# Side-chain substitutions in a minibinder against a DUF1488 protein

The starting design was a helical minibinder of 91 residues, modelled with its second and third helices lying against the strands and loops of a DUF1488 domain-containing protein from Sphingomonadaceae.

Target sequence: MAADKLEIDNASILDNPNERQVEFSGEVDAEELQFAVQYDVLEALSGDAPEEDDAVEMFNRFSDEIAEAGLAALARNPDQPLIVISENDLE

Starting binder sequence: SPDEARIREYLTILEERYAATGNKTFKYARQRLEAYAKNRAKYGGSARFRGALEHKANVFSSFLNNLRKEEPGRRELYDEMQRFIDALQAQ

Predicted starting complex, target first:
């Protein structure tokens, strides 16, 4: 009944090296939500830690997996102003 | 509006500093201020998005902190930008 898809806004994707995460907006059930995917997640997906200017490219390569993890993170903590995707949200 | 004009002024300054220095911290700061401005204009006054907007302001502030350390001779400029973002968040 509820939507089971996270539609990432590709124009919103921005690196946050100070917090070691990539931040983005996505739509679930016609609601726009704010997400961050930790660098540790990118490393788990790719096999390599993000380096200079790599994190957004890594994000784009694994965007389908990140979207699925984002749904899991949302379900885990639905009322956060920033939904942080961690390794716990993979699978 | 005077707030929008001030944001444009700061975006221009950050872009010019990036072009002059090659220091990516200016690029990150400019990106975050621009994202903040777009989201503030879009969601204006909505309590639901206040936390997400505050996060964007905090990320911008974190890059201003980096700039104060990297360019201590220009500290007054970055303090001015910080006061401006703080004032917007207090509205």
């Amino acid at each position: 009944m509820a939507a089971d898809k996270l539609e990432i806004d590709n124009a919103s994707i921005l690196d946050n090296p100070n917090e070691r995460q990539v931040e983005f907006s996505g739509e679930v059930d016609a609601e726009e939500l704010q997400f961050a995917v930790q660098y540790d997640v990118l490393e788990a997906l790719s096999g390599d830690a993000p380096e200079e200017d790599d994190a957004v490219e890594m994000f784009n390569r694994f965007s389908d997996e990140i979207a699925e993890a984002g749904l899991a993170a949302l379900a885990r903590n639905p009322d956060q102003p920033l939904i942080v995707i961690s390794e716990n949200d993979l699978e | 509006s005077p707030d929008e004009a001030r944001i444009r002024e700061y975006l221009t300054i950050l872009e010019e500093r990036y072009a002059a220095t090659g220091n990516k911290t200016f690029k990150y700061a400019r990106q975050r201020l621009e994202a903040y401005a777009k989201n503030r204009a879009k969601y204006g006054g909505s309590a639901r998005f206040r936390g997400a907007l505050e996060h964007k302001a905090n990320v911008f502030s974190s890059f201003l902190n980096n700039l104060r350390k990297e360019e201590p001779g220009r500290r007054e400029l970055y303090d001015e930008m910080q006061r401006f973002i703080d004032a917007l968040q207090a509205q």

Every structure and effect reported here was computed, not measured.

On binder helix 2, Y28 rested on target P17, while Q31 and R32 lay against target L14. R32 also formed a salt bridge with target E23 and a hydrogen bond to the target backbone at D15. On helix 3, H55 hydrogen-bonded to target E23, A52 and K56 met target Q34, and S62, F63 and N66 gathered around target N18. Binder K24, K42 and R48 paired with the target's acidic D53, E32 and E31, respectively.

Each round made substitutions in the working design, meaning the best binder up to that point.

## Round 1: R48→M and F63→L

Against the target, the variant with R48→M and F63→L was predicted to perform far worse than the starting design. No reliable bound arrangement emerged. Methionine lacked the charge that had paired R48 with target E31, and leucine lacked the ring that had covered target P17 and N18. Either loss on helix 3 could have been responsible, and neither substitution was kept.

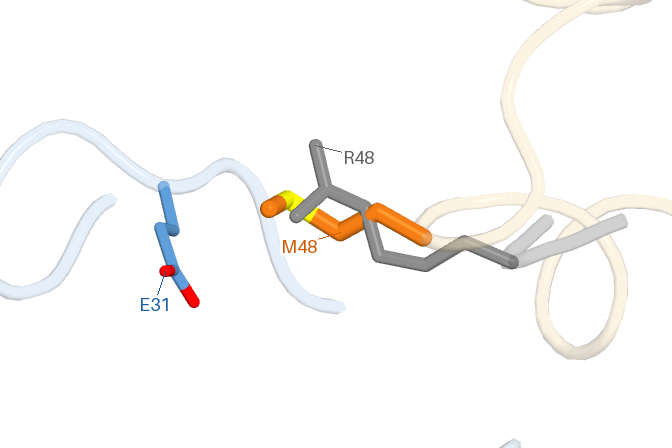
R48→M beside target E31, with the old side chain in gray, the new one in orange and the target in blue. In every panel, a dashed line is a polar contact in that particular model; the text counts only contacts that most of the models share.

## Round 2: A35→V

When A35→V was applied, predicted binding weakened sharply. This helix 2 alanine had only grazed target L14, yet the valine variant could not be placed with confidence and was dropped. Valine branches close to the backbone and suits helices less well, which may have disturbed the fit.

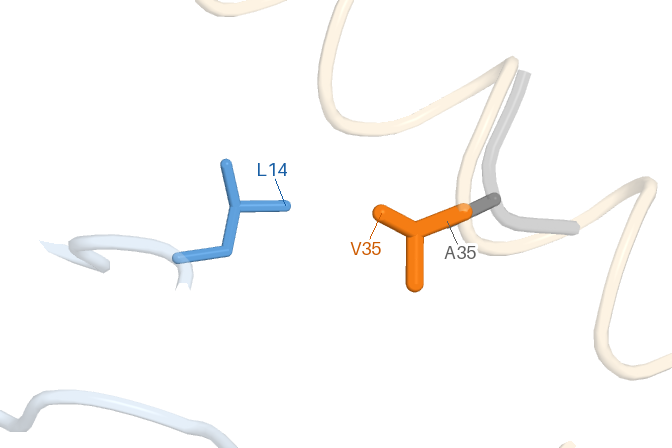
A35→V beside target L14.

## Round 3: H55→Y and N66→L

Next came H55→Y with N66→L, which badly hurt modelled binding. The complex had no dependable geometry, and the pair was set aside. H55 had bonded to target E23 while touching target L82, a spot that might not suit the longer tyrosine. Leucine, being nonpolar, could not reproduce the hydrogen bond from N66 to target N18.

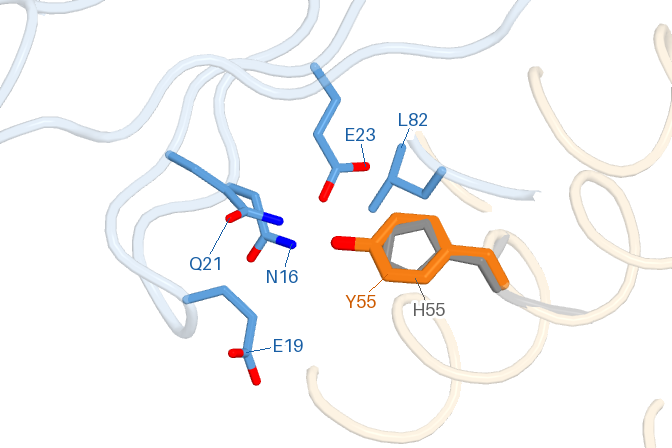
H55→Y, overlaid on the earlier design's pose, with target N16, E19, Q21, E23 and L82.

## Round 4: H55→K and S62→Y

In this binder, H55→K with S62→Y greatly reduced predicted binding. Its placement again became uncertain, so the starting design stayed. Lysine could in principle pair with target E23, but it lacks histidine's compact ring. Tyrosine may also have crowded target N18, where the small serine had made a hydrogen bond.

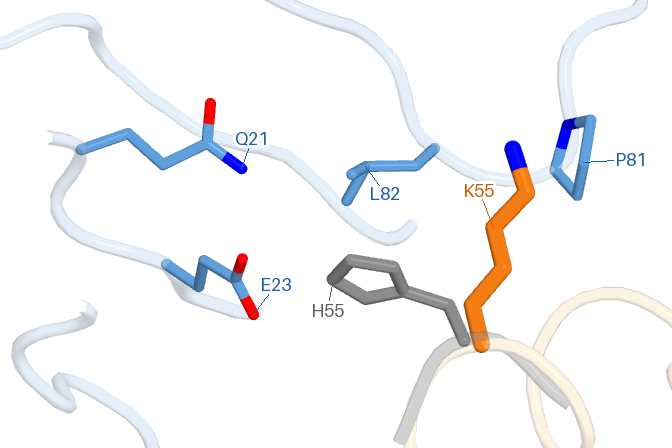
H55→K, overlaid on the earlier design's pose, with target Q21, E23, P81 and L82.

## Round 5: F63→A

The F63→A variant was computed to perform far worse than the working design. Removing the ring from target P17 and N18 was enough to leave no convincing complex. Aromatic rings stack well on proline, so this contact probably anchored helix 3. F63 was retained.

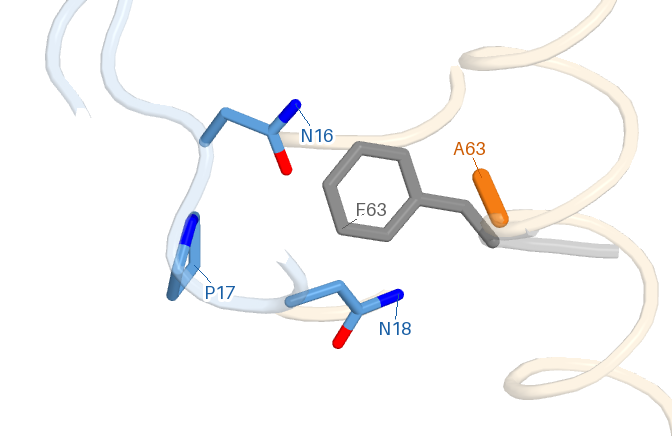
F63→A, overlaid on the earlier design's pose, with target N16, P17 and N18.

## Round 6: N39→Y

When N39→Y was applied, predicted binding strengthened greatly. The asparagine on helix 2 had made no lasting contact, whereas tyrosine lay against target Q34. Its broad ring likely gave the glutamine more surface to rest on, outweighing the loss of binder A52's contact with the same residue. This variant became the working design.

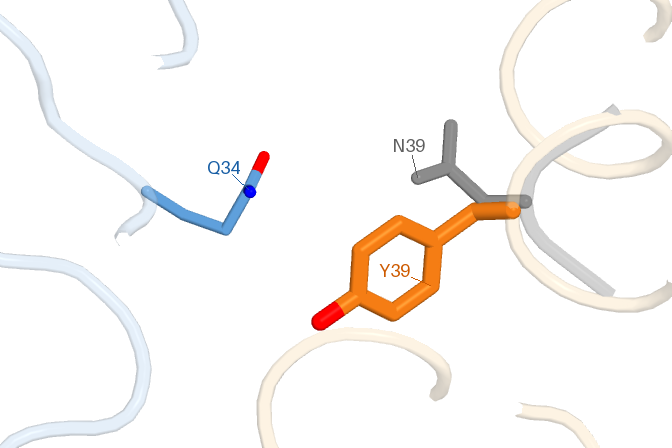
N39→Y beside target Q34.

## Round 7: Y43→A and K69→E

The next pair, Y43→A and K69→E, helped modelled binding by a wide margin and was carried forward. The contacts did not explain the gain. Alanine gave up the loop tyrosine's hydrogen bond and packing with target E32, and position 69 on helix 3 engaged the target neither before nor after. Binder K24 also stopped packing against target D53, though their salt bridge remained.

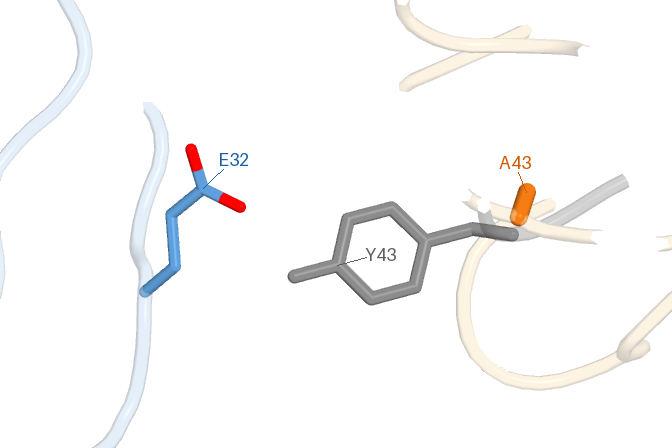
Y43→A beside target E32.

## Round 8: Q31→V and V59→N

Together, Q31→V and V59→N steeply reduced predicted binding and were discarded. Valine at 31 still touched target L14. On helix 3, N59 formed hydrogen bonds to target N16 and E23, which V59 had only brushed. Binder R32 gained contact with target N16 but lost a hydrogen bond it had by then made to the target's L14 backbone. Burying a polar amide may have cost more than the new bonds repaid, although neither substitution was tested alone.

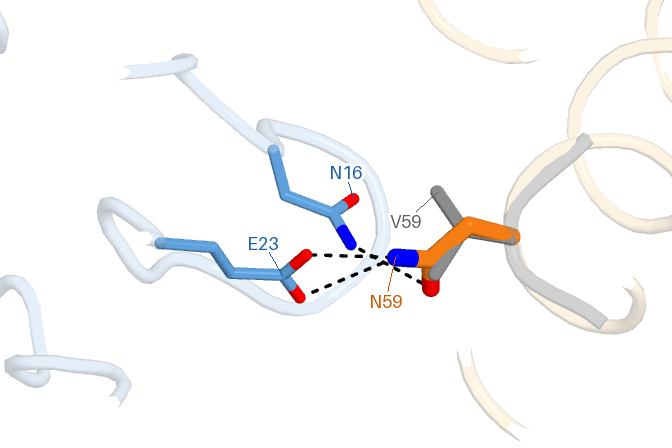
V59→N with target N16 and E23.

## Round 9: Q31→F and R32→H

Against the target, the variant with Q31→F and R32→H was predicted to perform better than the working design, and replaced it. Phenylalanine offered target L14 a nonpolar partner, plausibly a better match than glutamine. Histidine kept the contacts with target L14 and the D15 backbone and added packing on target N16. The pair came out ahead despite losing the salt bridge to target E23, along with contacts that binder Y28 had acquired with target E52.

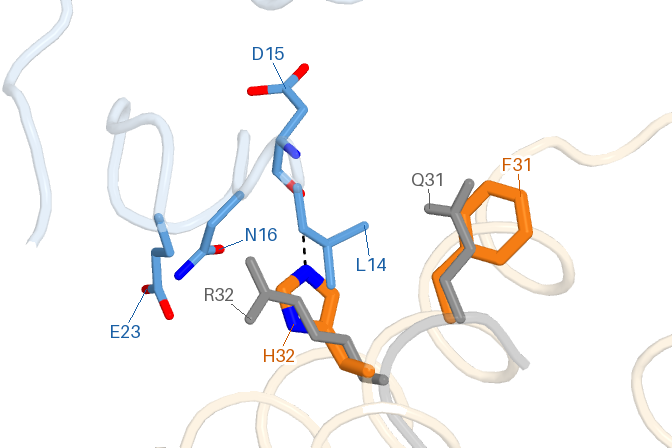
R32→H and Q31→F with target L14, D15, N16 and E23.

## Round 10: F84→I and A87→E

With F84→I and A87→E applied, expected binding stayed about the same. These helix 4 positions made no stable contact with the target in either form, and the pair was not adopted.

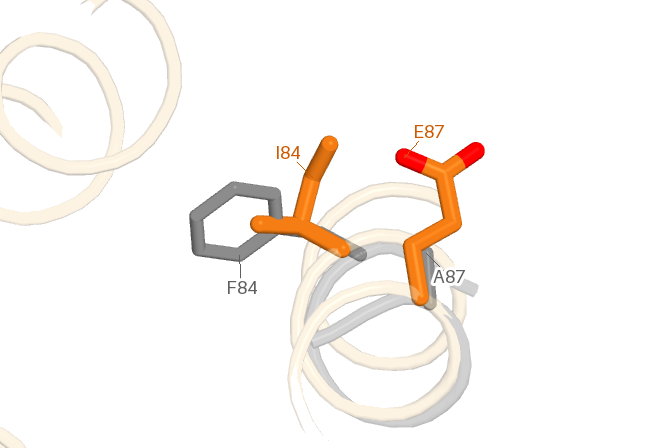
F84→I and A87→E, with no target residue near enough to draw.

## Round 11: F31→M and A35→M

The pair F31→M and A35→M made little difference to predicted binding, so the working design stood. M31 maintained the contact with target L14, M35 reached target S12 and L14, and binder K24 gained a salt bridge to target E52. The added contacts thus brought no net benefit. Tolerance of a flexible methionine at 35 suggested that valine's problem had been shape more than size, although the surrounding sequence now differed.

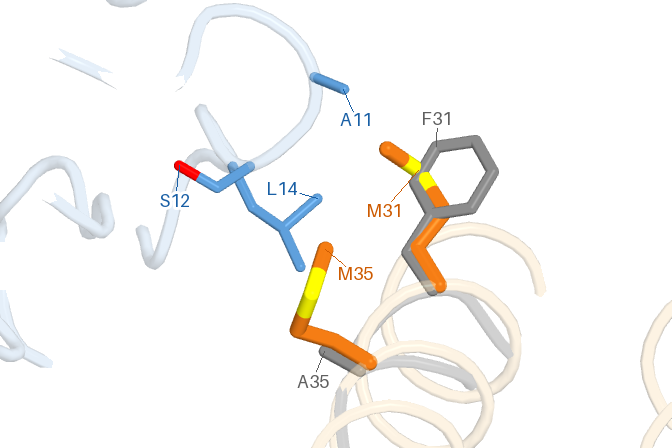
A35→M and F31→M with target A11, S12 and L14.

## Round 12: F63→S

In this binder, F63→S severely reduced modelled binding and was rejected. As with alanine, no trustworthy placement remained. A small polar side chain presumably could not cover target P17 and N18, and the earlier gains did not compensate.

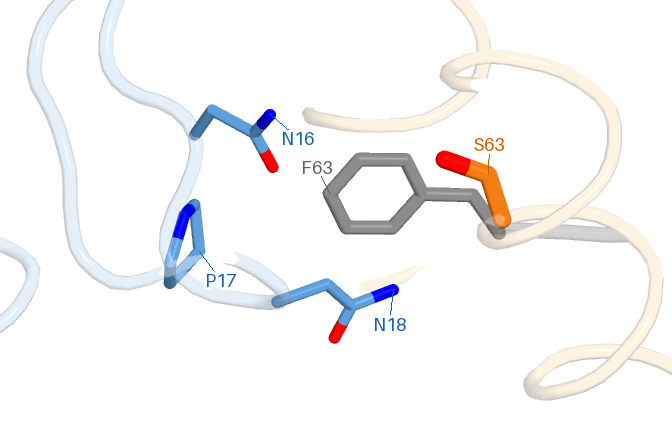
F63→S, overlaid on the earlier design's pose, with target N16, P17 and N18.

## Round 13: P2→F

The P2→F variant was predicted to perform on par with the working design and was not kept. At the start of helix 1, neither residue had a persistent partner on the target.

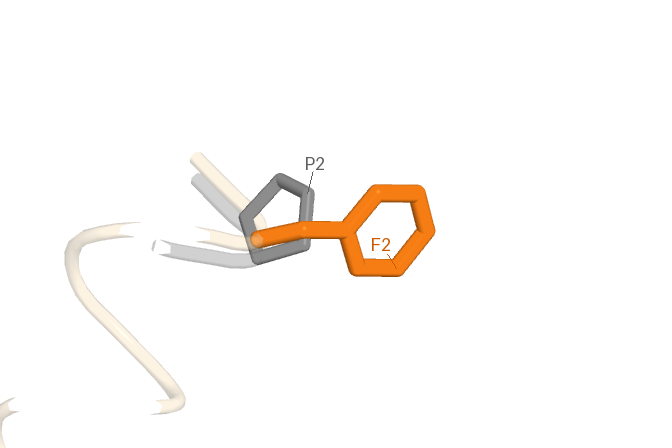
P2→F, with no target residue near enough to draw.

## Round 14: R48→D and A52→L

When R48→D and A52→L were applied, predicted binding weakened. In the working design, R48 paired with target E31, lay along target L33 and P81, and hydrogen-bonded to the target backbone at P78 and Q80. The short, acidic aspartate did none of this. A52 had come to touch target Q34 and P81, of which leucine kept only Q34. Binder Y39 gained a hydrogen bond to that glutamine, while binder K56 exchanged its own for a salt bridge with target E23. These shifts apparently fell short of covering the losses, and the pair was dropped.

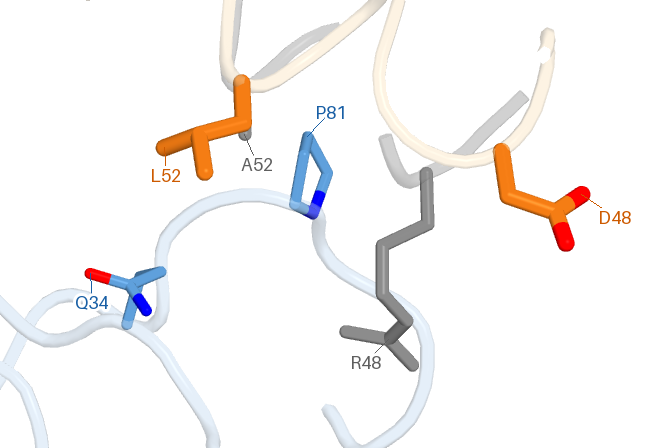
R48→D and A52→L with target Q34 and P81, the old binder overlaid on the new pose.

## Round 15: Y39→A and R48→P

Next, Y39→A with R48→P hurt computed binding and was set aside. Alanine no longer reached target Q34, and arginine's network dwindled to a glancing contact between proline and target P81. Both losses probably mattered, though only tyrosine's value had been shown separately.

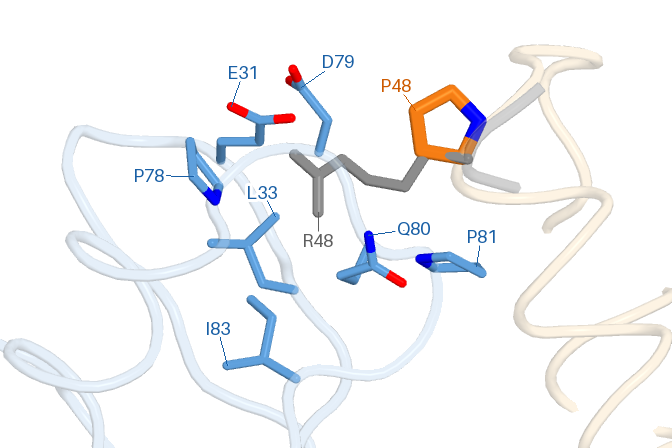
R48→P with target E31, L33, P78, D79, Q80, P81 and I83.

## Round 16: K24→E and Y39→T

In combination, K24→E and Y39→T greatly reduced predicted binding and were not retained. The charge reversal broke the salt bridge to target D53 and may have repelled it, while threonine lost contact with target Q34. The effects also spread, as binder H32 left target N16 and binder R48 left target E31 and L33.

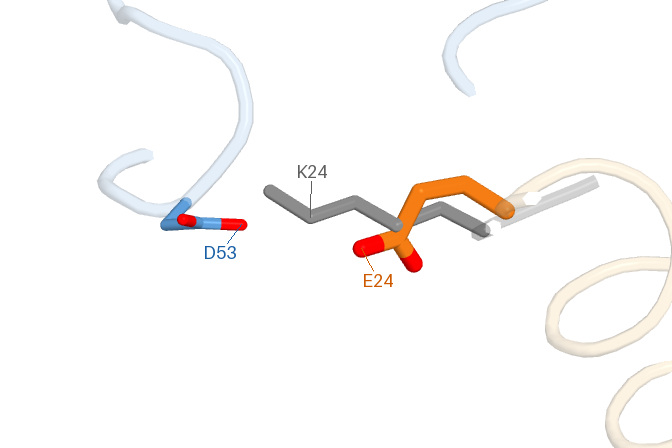
K24→E beside target D53.

## Round 17: F31→D and H55→N

The variant with F31→D and H55→N was predicted to perform worse than the working design, which stayed in place. Aspartate still touched target L14, but its charge likely suited that nonpolar surface poorly. Asparagine lost the hydrogen bond to target E23 and only skimmed target P81 and L82. Binder R48 also released target L33 and the backbone at P78 and Q80.

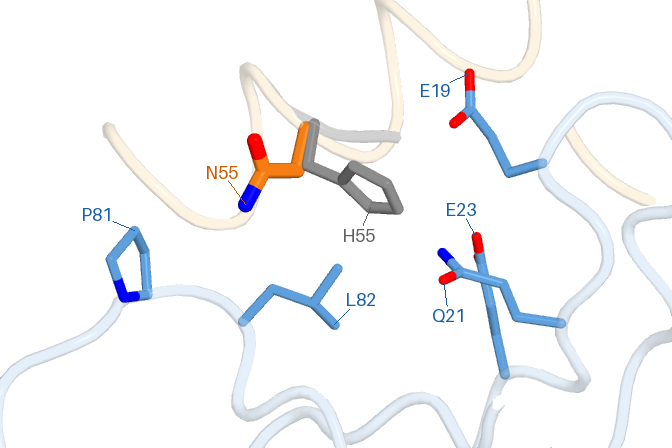
H55→N with target E19, Q21, E23, P81 and L82.

## The final design

The best design was the round 9 variant, carrying Q31→F, R32→H, N39→Y, Y43→A and K69→E. Its interface was modelled with confidence, and its predicted binding far exceeded that of the start.

Final binder sequence: SPDEARIREYLTILEERYAATGNKTFKYARFHLEAYAKYRAKAGGSARFRGALEHKANVFSSFLNNLREEEPGRRELYDEMQRFIDALQAQ

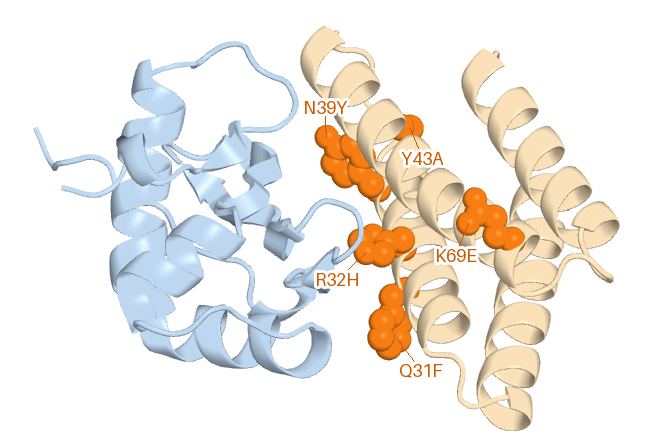
The final complex, with the target in pale blue, the binder in pale orange and side chains that differ from the start as orange spheres.

## What the target asked of a binder

The predictions most clearly favored aromatic rings at binder positions 63 and 39: phenylalanine over target P17 and N18, and tyrosine against target Q34. Paired substitutions gave less direct support to a large nonpolar residue at 31 and histidine at 32 near target L14, histidine at 55 for target E23, and small polar residues at 62 and 66 for target N18. They likewise favored keeping the positive K24 and R48 opposite target D53 and E31. Binder A43 and E69 were favored together, for no evident structural reason.

The changes to avoid, by these predictions, were shrinking F63 and placing valine at 35. Variants with acidic residues at 24, 31 or 48, or asparagine at 59, also fared poorly, though each carried a second substitution. Extra contacts did not by themselves improve predicted binding, and the substitutions tried on helices 1 and 4 left it much the same.